One glutamate gives this site its character. It sits on a helix, with leucines one turn further along, so a binder has to satisfy a negative charge and a greasy surface almost side by side. More acidic residues lie around the edges, and a lysine sits nearby.

The target is a carrier domain-containing protein from Oceanospirillales. The binder is a 90-residue minibinder. Structures and binding changes alike come from a structure prediction model's own judgement of the interface; nothing here has been measured in the lab.

Target sequence: MSTQMKVLNTLILLLEQKAVLGTDRTRADIIGNPCFMLSDILDSVDKVEFFLLLENAFNINVPDQDQDLLETFAQVVEYVDKVLCP

Starting binder sequence: SLAELKGKIKSMKVDSKGLEVEFEDGKIKVLFRLATPEVNGVPVKLSKKKMKKLLKARTEFIDKNADRIPKKYRRMAKQLLKDVLKRVNQ

A model of the two together, with the target as the first chain:
């Protein structure tokens, strides 16, 4: 499974735990526009939880300062790719 | 941000599972759960530091949105978060 798809699956998992509906459409929208702002769909607690799930999914640590700089879905995918294949 | 609680709130529910809202348009949002996020029903294991970060973020969310969350529910949610923090500090 590609890094992009694992990150997307992590994001959708979080949204579903939050009772957010329409995640099939959300998945399609993100595939069509990977540069969307995370803040468009995640509140401040959601973003913290997202990175916790992301760290678990990839078995990595993402320092708080890096989390603050990761604003788009595409930036997160690029970051994880870099961490996994420096 | 103020966008986090858009819309008119019809009701709120605070219990051992967390804090959720129902909006006047019938939509529901789970603002947060008290437990850690889960994968296939299994809570993700977090270090003490990461658990404290999560609890702080949840508490700050309540404070940031105090004008939208009735005092009763703010007190209830904060007490539940405080109880979780106590267990983390053990």
């Amino acid at each position: 499974m590609s890094t992009q798809m694992k990150v997307l699956n992590t994001l959708i998992l979080l949204l579903e735990q939050k009772a957010v509906l329409g995640t099939d459409r959300t998945r399609a929208d993100i595939i069509g526009n990977p540069c969307f702002m995370l803040s468009d769909i995640l509140d401040s607690v959601d973003k913290v939880e997202f990175f916790l799930l992301l760290e678990n999914a990839f078995n990595i640590n993402v320092p708080d300062q890096d989390q603050d700089l990761l604003e788009t879905f595409a930036q997160v995918v690029e970051y994880v790719d870099k961490v996994l294949c420096p | 941000s103020l966008a986090e609680l858009k819309g008119k709130i019809k009701s709120m529910k605070v219990d051992s599972k967390g804090l959720e809202v129902e909006f006047e348009d019938g939509k529901i949002k789970v603002l947060f759960r008290l437990a850690t996020p889960e994968v296939n029903g299994v809570p993700v294991k977090l270090s003490k530091k990461k658990m404290k970060k999560l609890l702080k973020a949840r508490t700050e969310f309540i404070d940031k949105n105090a004008d939208r969350i009735p005092k009763k529910y703010r007190r209830m949610a904060k007490q539940l978060l405080k109880d979780v923090l106590k267990r983390v500090n053990q």

The glutamate is the target's E49, the leucines are L52 and L53, and the lysine is K18. In the starting model, the binder meets them with a strand (around V30 to R33), a loop (P37 to L46) and a helix (K50 to F61). R58 on that helix forms a salt bridge with E49, while K50 and K53 pair with the target's E55 and D64. Each round below changes one or two binder residues in the parent sequence, the best design so far.

## Round 1: P37L and R58N

P37 sits in the binder's loop, against the target's E49 and L53. R58, on the helix, touches V45 and forms the salt bridge with E49. The mutations swap a rigid proline for a flexible leucine and a charged arginine for a neutral asparagine.

Together they are predicted to impair binding strongly, so the parent sequence stays as it is. L37 gains contact with L52, but N58 keeps only V45. An unanswered charge on E49 is a plausible part of the cost, though the pair can't show which mutation matters more.

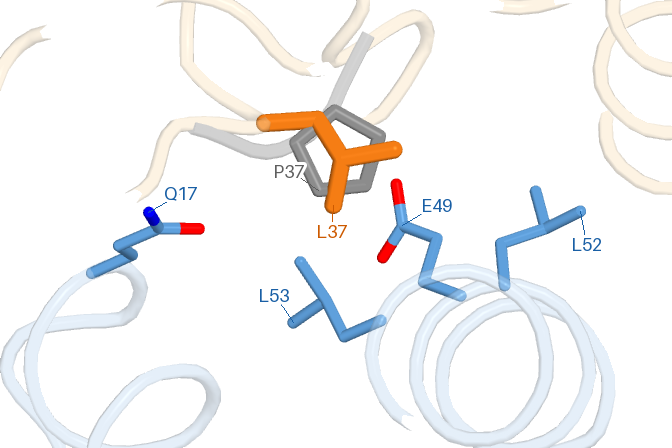
P37L in close-up, with the old side chain in gray, the new one in orange and the target's Q17, E49, L52 and L53 in blue. Each close-up shows one of several predicted models, with close polar atoms joined by dashes; only those that persist from model to model count as bonds in the text.

## Round 2: L46F and L54Q

L46, in the loop, rests on the target's L52. L54, on the helix, covers L52 and the greasy part of E49. One mutation enlarges a hydrophobic residue; the other makes one polar.

Predicted affinity is much lower, and the parent sequence is kept. The model doesn't settle on a placement for this variant, so there are no new contacts to read. Polar glutamine is probably a poor partner for L52, but L46F may be just as much to blame.

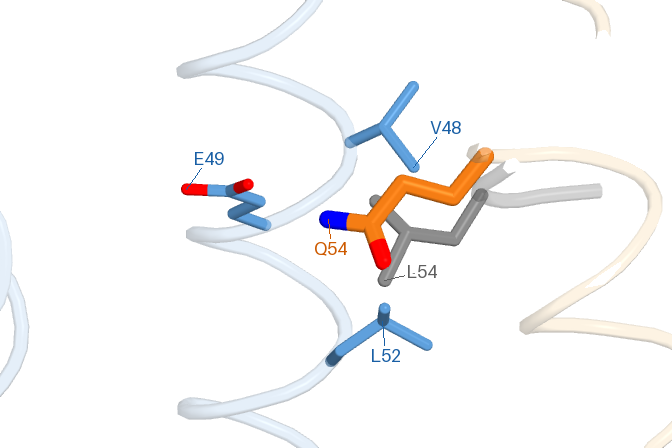
L54Q laid onto the earlier design's pose, near the target's V48, E49 and L52.

## Round 3: L31V and F61A

L31 is on the strand, where its backbone hydrogen-bonds to the target's K18. F61, on the helix, lies against D43 and V45. Both mutations make a hydrophobic side chain smaller.

The pair is predicted to impair binding by a wide margin, and neither mutation is kept. V31 and A61 retain only slight contact with K18 and V45, and V30 and R58 lose contacts as well. Lost hydrophobic bulk is the likely theme, but not which position counts.

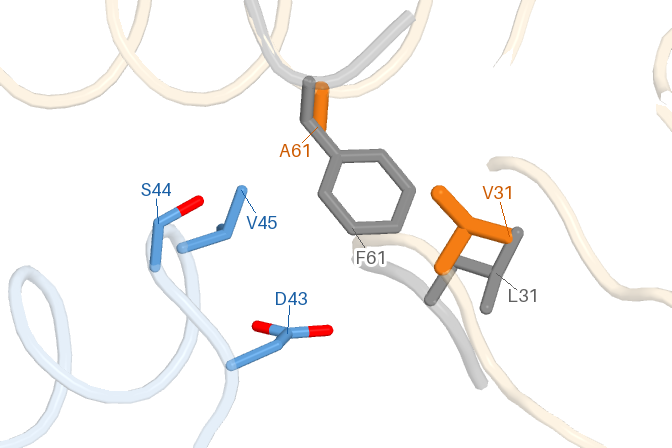
L31V and F61A in close-up, with the target's D43, S44 and V45.

## Round 4: F61A

Here F61A is tried by itself. The parent sequence still has F61 against the target's D43 and V45, and alanine removes the whole ring.

Even alone, the mutation leaves predicted affinity much lower, so F61 stays. A61 still reaches V45 but no longer D43. The simplest inference is that alanine is too small to fill the space the ring occupied. It also means F61A could account for much of the previous round's loss, leaving L31V unjudged.

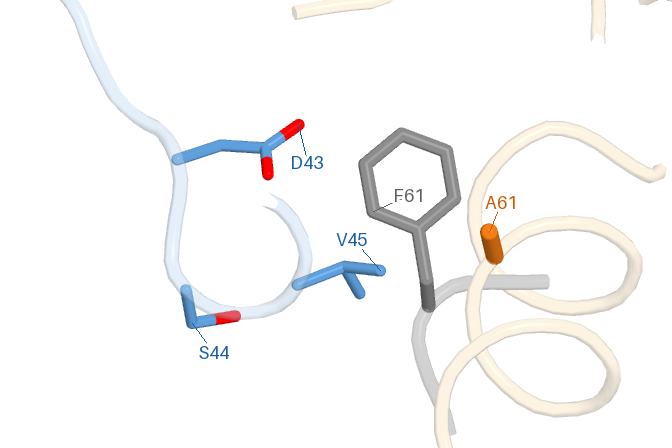
F61A in close-up, with the target's D43, S44 and V45.

## Round 5: K29V and K50E

K29, on the strand, forms salt bridges with the target's D43 and D46. K50, at the start of the helix, touches L52, pairs with E55 and hydrogen-bonds to N61. Valine removes one positive charge, and glutamate reverses the other.

Binding is predicted to be strongly impaired, and the parent sequence is unchanged. The model gives no dependable placement to inspect. Charge offers a likely reason, since E50 would face the acidic E55, but the two mutations remain entangled.

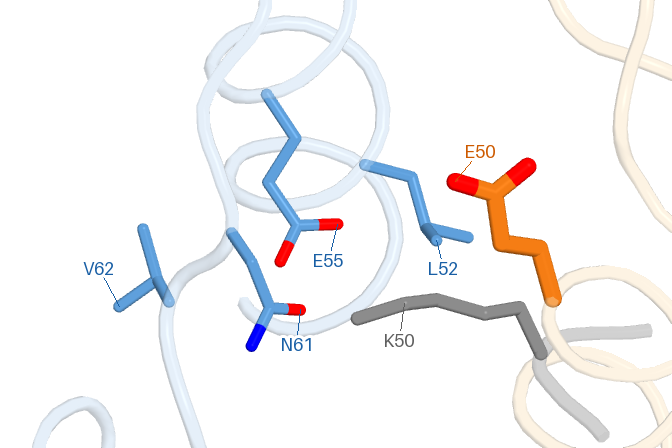
K50E in close-up, with the target's L52, E55, N61 and V62.

## Round 6: L31W

L31 returns, this time with a much larger replacement. In the parent sequence its backbone hydrogen-bonds to the target's K18, and tryptophan brings a broad aromatic side chain to the same strand position.

The mutation is predicted to impair binding, though less severely than the changes so far, and L31 is retained. W31 makes only light contact with K18, D43 and V45, and the backbone bond is gone from the model. Tryptophan may simply be too bulky to settle well here.

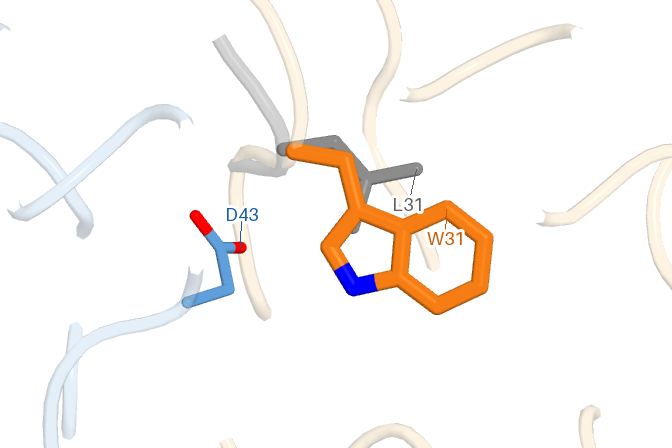
L31W in close-up, with the target's D43.

## Round 7: V39A and L54P

V39, in the loop, lightly touches the target's L13, Q17, L53 and N56. L54 covers E49 and L52 from the helix. Alanine trims the first side chain, while proline replaces the second inside a helix.

Predicted affinity falls sharply, and both original residues stay. Again the variant's position is too uncertain for its contacts to be trusted. Proline commonly disrupts helices, which makes L54P a natural suspect, but V39A has not been tested separately.

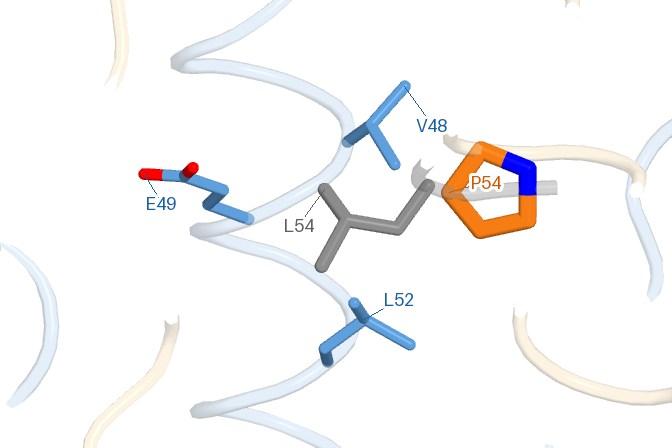
L54P laid onto the earlier design's pose, near the target's V48, E49 and L52.

## Round 8: P37L

Now P37L is tried without a partner. P37 still lies against the target's E49 and L53.

This mutation alone is predicted to impair binding, but by less than it did alongside R58N. P37 therefore remains. L37 touches L52 and L53, yet the whole pose shifts: V30 and L31 lose their contacts with K18, while V39, R58 and E60 gain some elsewhere. Proline's rigidity may help hold the loop and strand in place, and extra leucine contact doesn't make up for it.

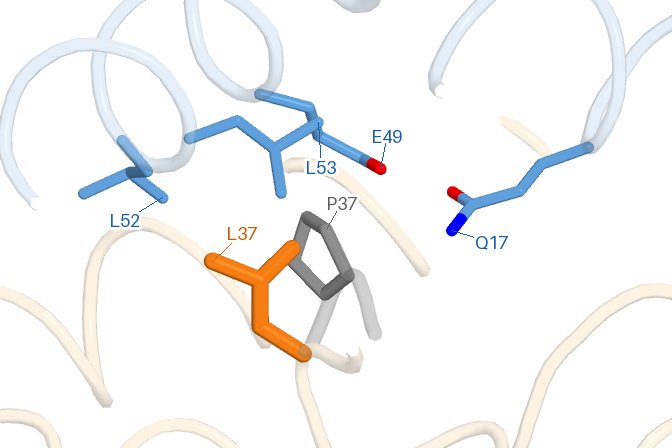
P37L in close-up, with the target's Q17, E49, L52 and L53.

## Round 9: E38L and L54F

E38, in the loop, hydrogen-bonds to the target's Q17 through its backbone. L54 has the same E49 and L52 contacts as before. The mutations replace a charged residue with a greasy one, and a leucine with a larger aromatic.

The pair is predicted to impair binding strongly, leaving the parent sequence intact. No reliable placement emerges. Phenylalanine may be too large for the space L54 fills, but E38L could also contribute.

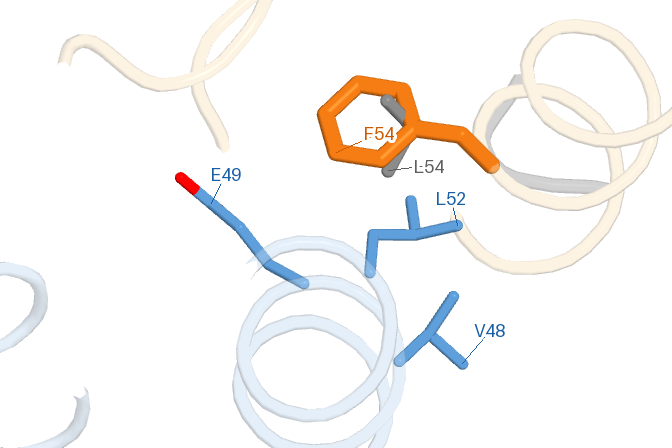
L54F in close-up, with the target's V48, E49 and L52.

## Round 10: L31F and F32L

These neighbors on the strand nearly trade side chains. L31 offers its backbone bond to the target's K18, and F32 lightly touches K18, V45 and E49. The mutations place the aromatic ring at 31 and leucine at 32.

Predicted affinity is higher, so both mutations are carried forward. F31 makes light contact with K18 and D43, and L32 with V45. The larger change is next door: R33 now touches K18 and forms a salt bridge with E49. A smaller residue at 32 may leave R33 freer to reach that glutamate, though the pair doesn't separate the two effects.

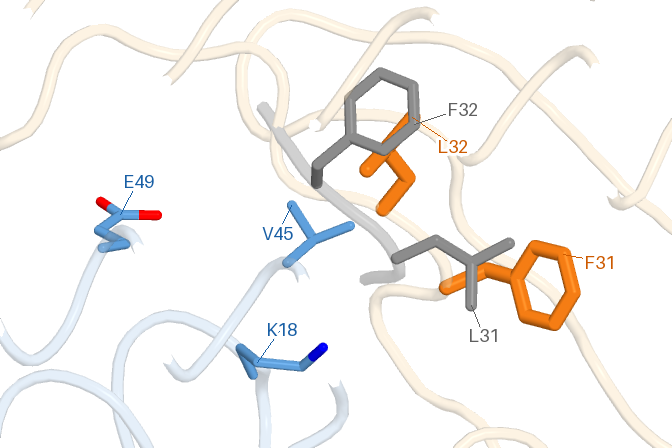
L31F and F32L in close-up, with the target's K18, V45 and E49.

## Round 11: K53N

K53, on the helix, touches the target's V48, forms a salt bridge with D64 and hydrogen-bonds to Q67. Asparagine is polar but shorter, and it carries no charge.

The mutation is predicted to impair binding by a large margin, and K53 stays. N53 has only slight contact with D64; V48 and Q67 are out of its contacts. P37 and L54 each gain a contact, but not enough to compensate. The loss fits the removal of a positive charge facing an acidic residue.

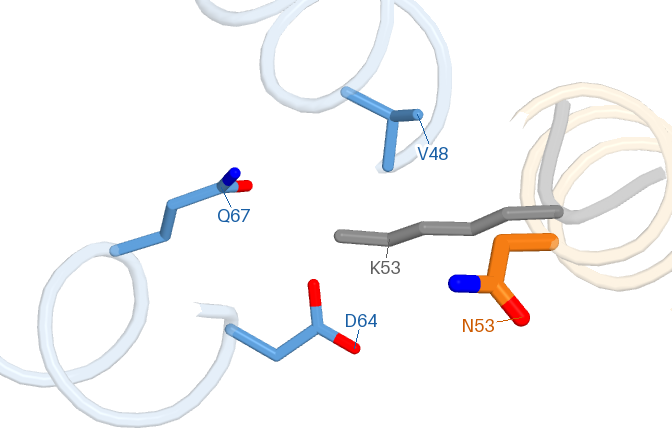
K53N in close-up, with the target's V48, D64 and Q67.

## Round 12: L46A

L46 sits in the loop just before the helix, resting on the target's L52. Alanine gives up most of that hydrophobic surface.

It is nevertheless predicted to improve binding, and L46A joins L31F and F32L in the parent sequence. A46 hardly meets L52, but K50 gains contact with E55 and a hydrogen bond to the backbone of V62, and K53 touches D64 more fully. The smaller side chain may give the nearby lysines room to reach their polar partners.

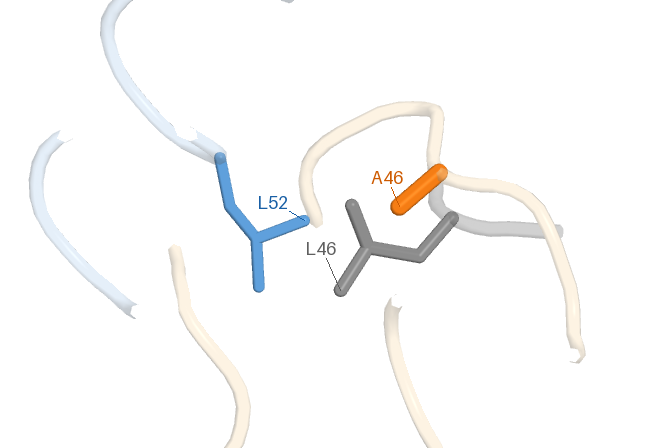
L46A in close-up, with the target's L52.

## Round 13: V30T and K50Y

V30, on the strand, touches the target's K18 and hydrogen-bonds to it through its backbone. K50 now touches L52 and E55, keeps its salt bridge with E55, and bonds to N61 and the backbone of V62. Threonine makes position 30 more polar; tyrosine replaces a positive charge with an aromatic ring.

Binding is predicted to be strongly impaired, and neither mutation is kept. The model leaves the variant's placement unresolved. Tyrosine can't supply the charge that pairs with E55, but V30T may share the cost.

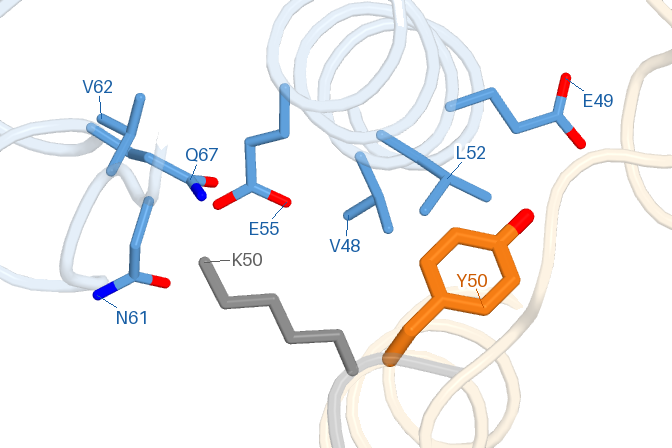
K50Y in close-up, with target residues including L52, E55, N61 and V62.

## Round 14: R33K and K50S

R33 touches the target's Q17, K18 and E49 and holds its salt bridge with E49. K50 has the same contacts as in the previous round. Lysine preserves the charge at 33, while serine removes it at 50.

Predicted affinity is essentially unchanged, so the parent sequence stands. K33 keeps the salt bridge and adds a hydrogen bond to Q17. S50 still touches L52 and hydrogen-bonds to E55. Keeping polar partners for both glutamates may explain the balance, though one mutation could be masking the other.

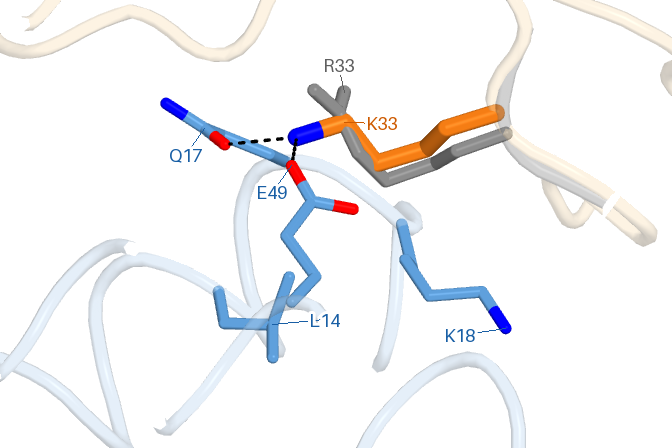
R33K in close-up, with the target's L14, Q17, K18 and E49.

## Round 15: K50L

Position 50 is now changed alone. K50 has its contacts with the target's L52, E55, N61 and V62, and leucine replaces all that polar chemistry with a greasy side chain.

Predicted affinity is far lower, and K50 is retained. L50 touches F51, L52 and E55, and its neighbors also gain contacts, so the problem isn't a lack of touching. More likely, leucine can't answer E55 with either a charge or a side-chain hydrogen bond.

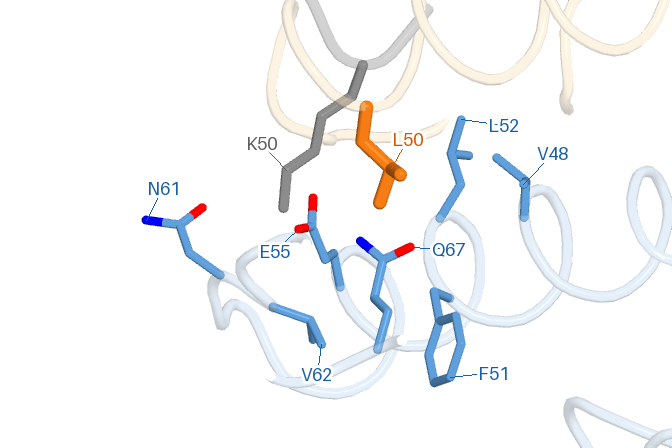
K50L in close-up, with target residues including F51, L52, E55, N61 and V62.

## Round 16: L2I and L32F

L2, in a loop near the binder's start, rests on the target's I41. L32 came in with round 10 and lightly touches V45. The first mutation changes the shape of a hydrophobic side chain; the second restores the original phenylalanine.

Together they are predicted to impair binding strongly, so L2 and L32 stay. I2 has no lasting contact with the target, and R33 loses its contacts with K18 and E49, including the salt bridge. That fits the idea that a large residue at 32 hinders R33, but L2I prevents a clean verdict.

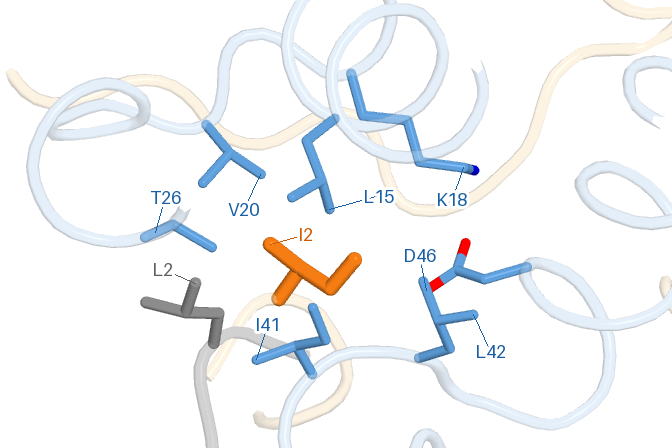
L2I in close-up, with target residues including L15, K18, I41 and L42.

## Round 17: V39A and K45A

V39 now rests on the target's L13. K45, also in the loop, hydrogen-bonds to N56 through its backbone. Both mutations cut the side chain back to alanine.

The result is a steep drop in predicted affinity, and both residues remain. The model can't place the variant with any certainty. Less hydrophobic surface at 39 is one possible cause. The K45 bond comes from the backbone, so the missing side chain doesn't by itself explain its loss.

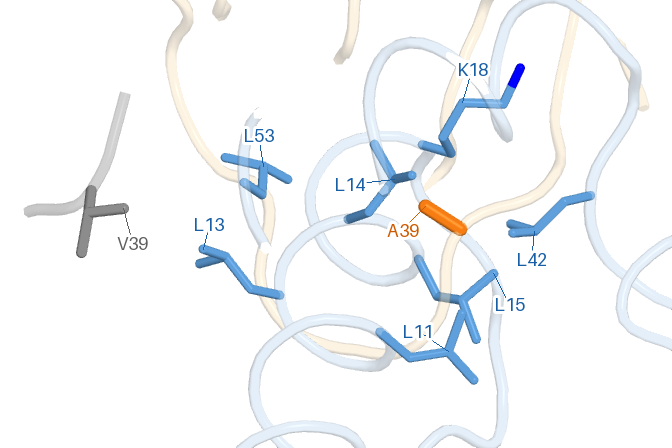
V39A laid onto the earlier design's pose, near target residues including L13, L14, K18 and L53.

## Round 18: F61I

F61 is still on the helix, resting on the target's V45. Isoleucine keeps the position hydrophobic but is smaller and not aromatic.

The mutation is predicted to impair binding, though less than alanine did in the earlier parent, and F61 is kept. I61 still touches V45, so the listed contacts don't explain the loss. The missing ring, or its size, is a reasonable guess.

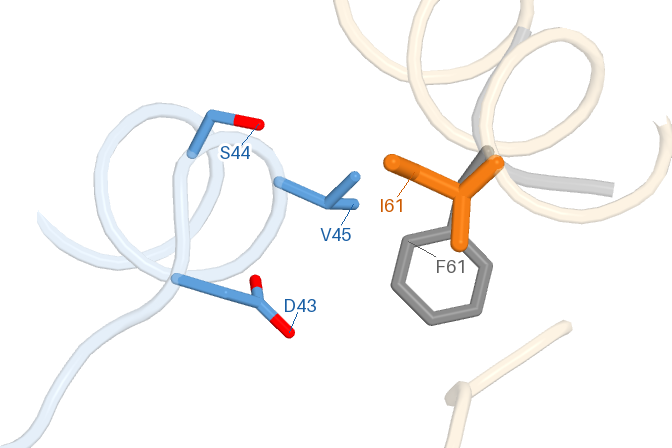
F61I in close-up, with the target's D43, S44 and V45.

## The final design

The best design is the parent sequence from round 12, carrying L31F, F32L and L46A. Its predicted affinity is far higher than the starting design's.

Final binder sequence: SLAELKGKIKSMKVDSKGLEVEFEDGKIKVFLRLATPEVNGVPVKASKKKMKKLLKARTEFIDKNADRIPKKYRRMAKQLLKDVLKRVNQ

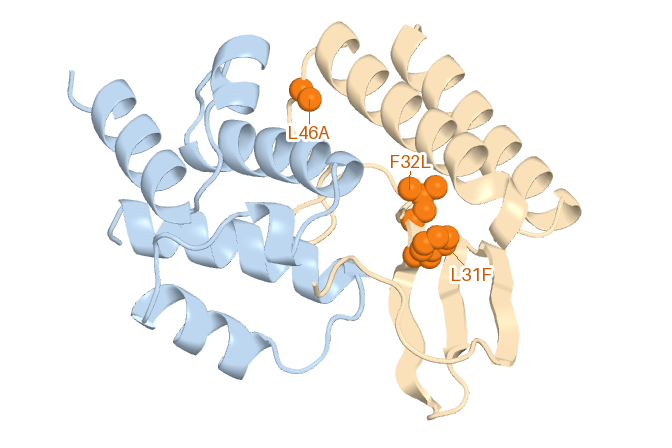
The whole final complex, with the target in pale blue, the binder in pale orange and the side chains that differ from the start as orange spheres.

## What this target wants from a binder

The predictions favor positive charge where the target is acidic. K53 facing D64 is the clearest case, since asparagine alone costs a great deal. At position 33, arginine or lysine can pair with E49. Position 50 favors lysine near E55; serine is tolerated alongside R33K, while leucine fails alone and glutamate and tyrosine fail in pairs. R58 also pairs with E49, but its replacement was never isolated.

Hydrophobic positions need the right size, not the most bulk. F61 should stay phenylalanine near V45, as both alanine and isoleucine do worse. L54 looks best as leucine over E49 and L52: glutamine, proline and phenylalanine all accompany large losses, though always with a second mutation. V39 carries a similar, weaker warning against alanine.

On the strand, phenylalanine at 31 with leucine at 32 is favored as a pair, while tryptophan at 31 is not. In the loop, the predictions favor proline at 37 and a small alanine at 46.

The main things to avoid are greasy or acidic replacements opposite E55, loss of charge opposite D64, and added bulk that brings more contact but disturbs its neighbors.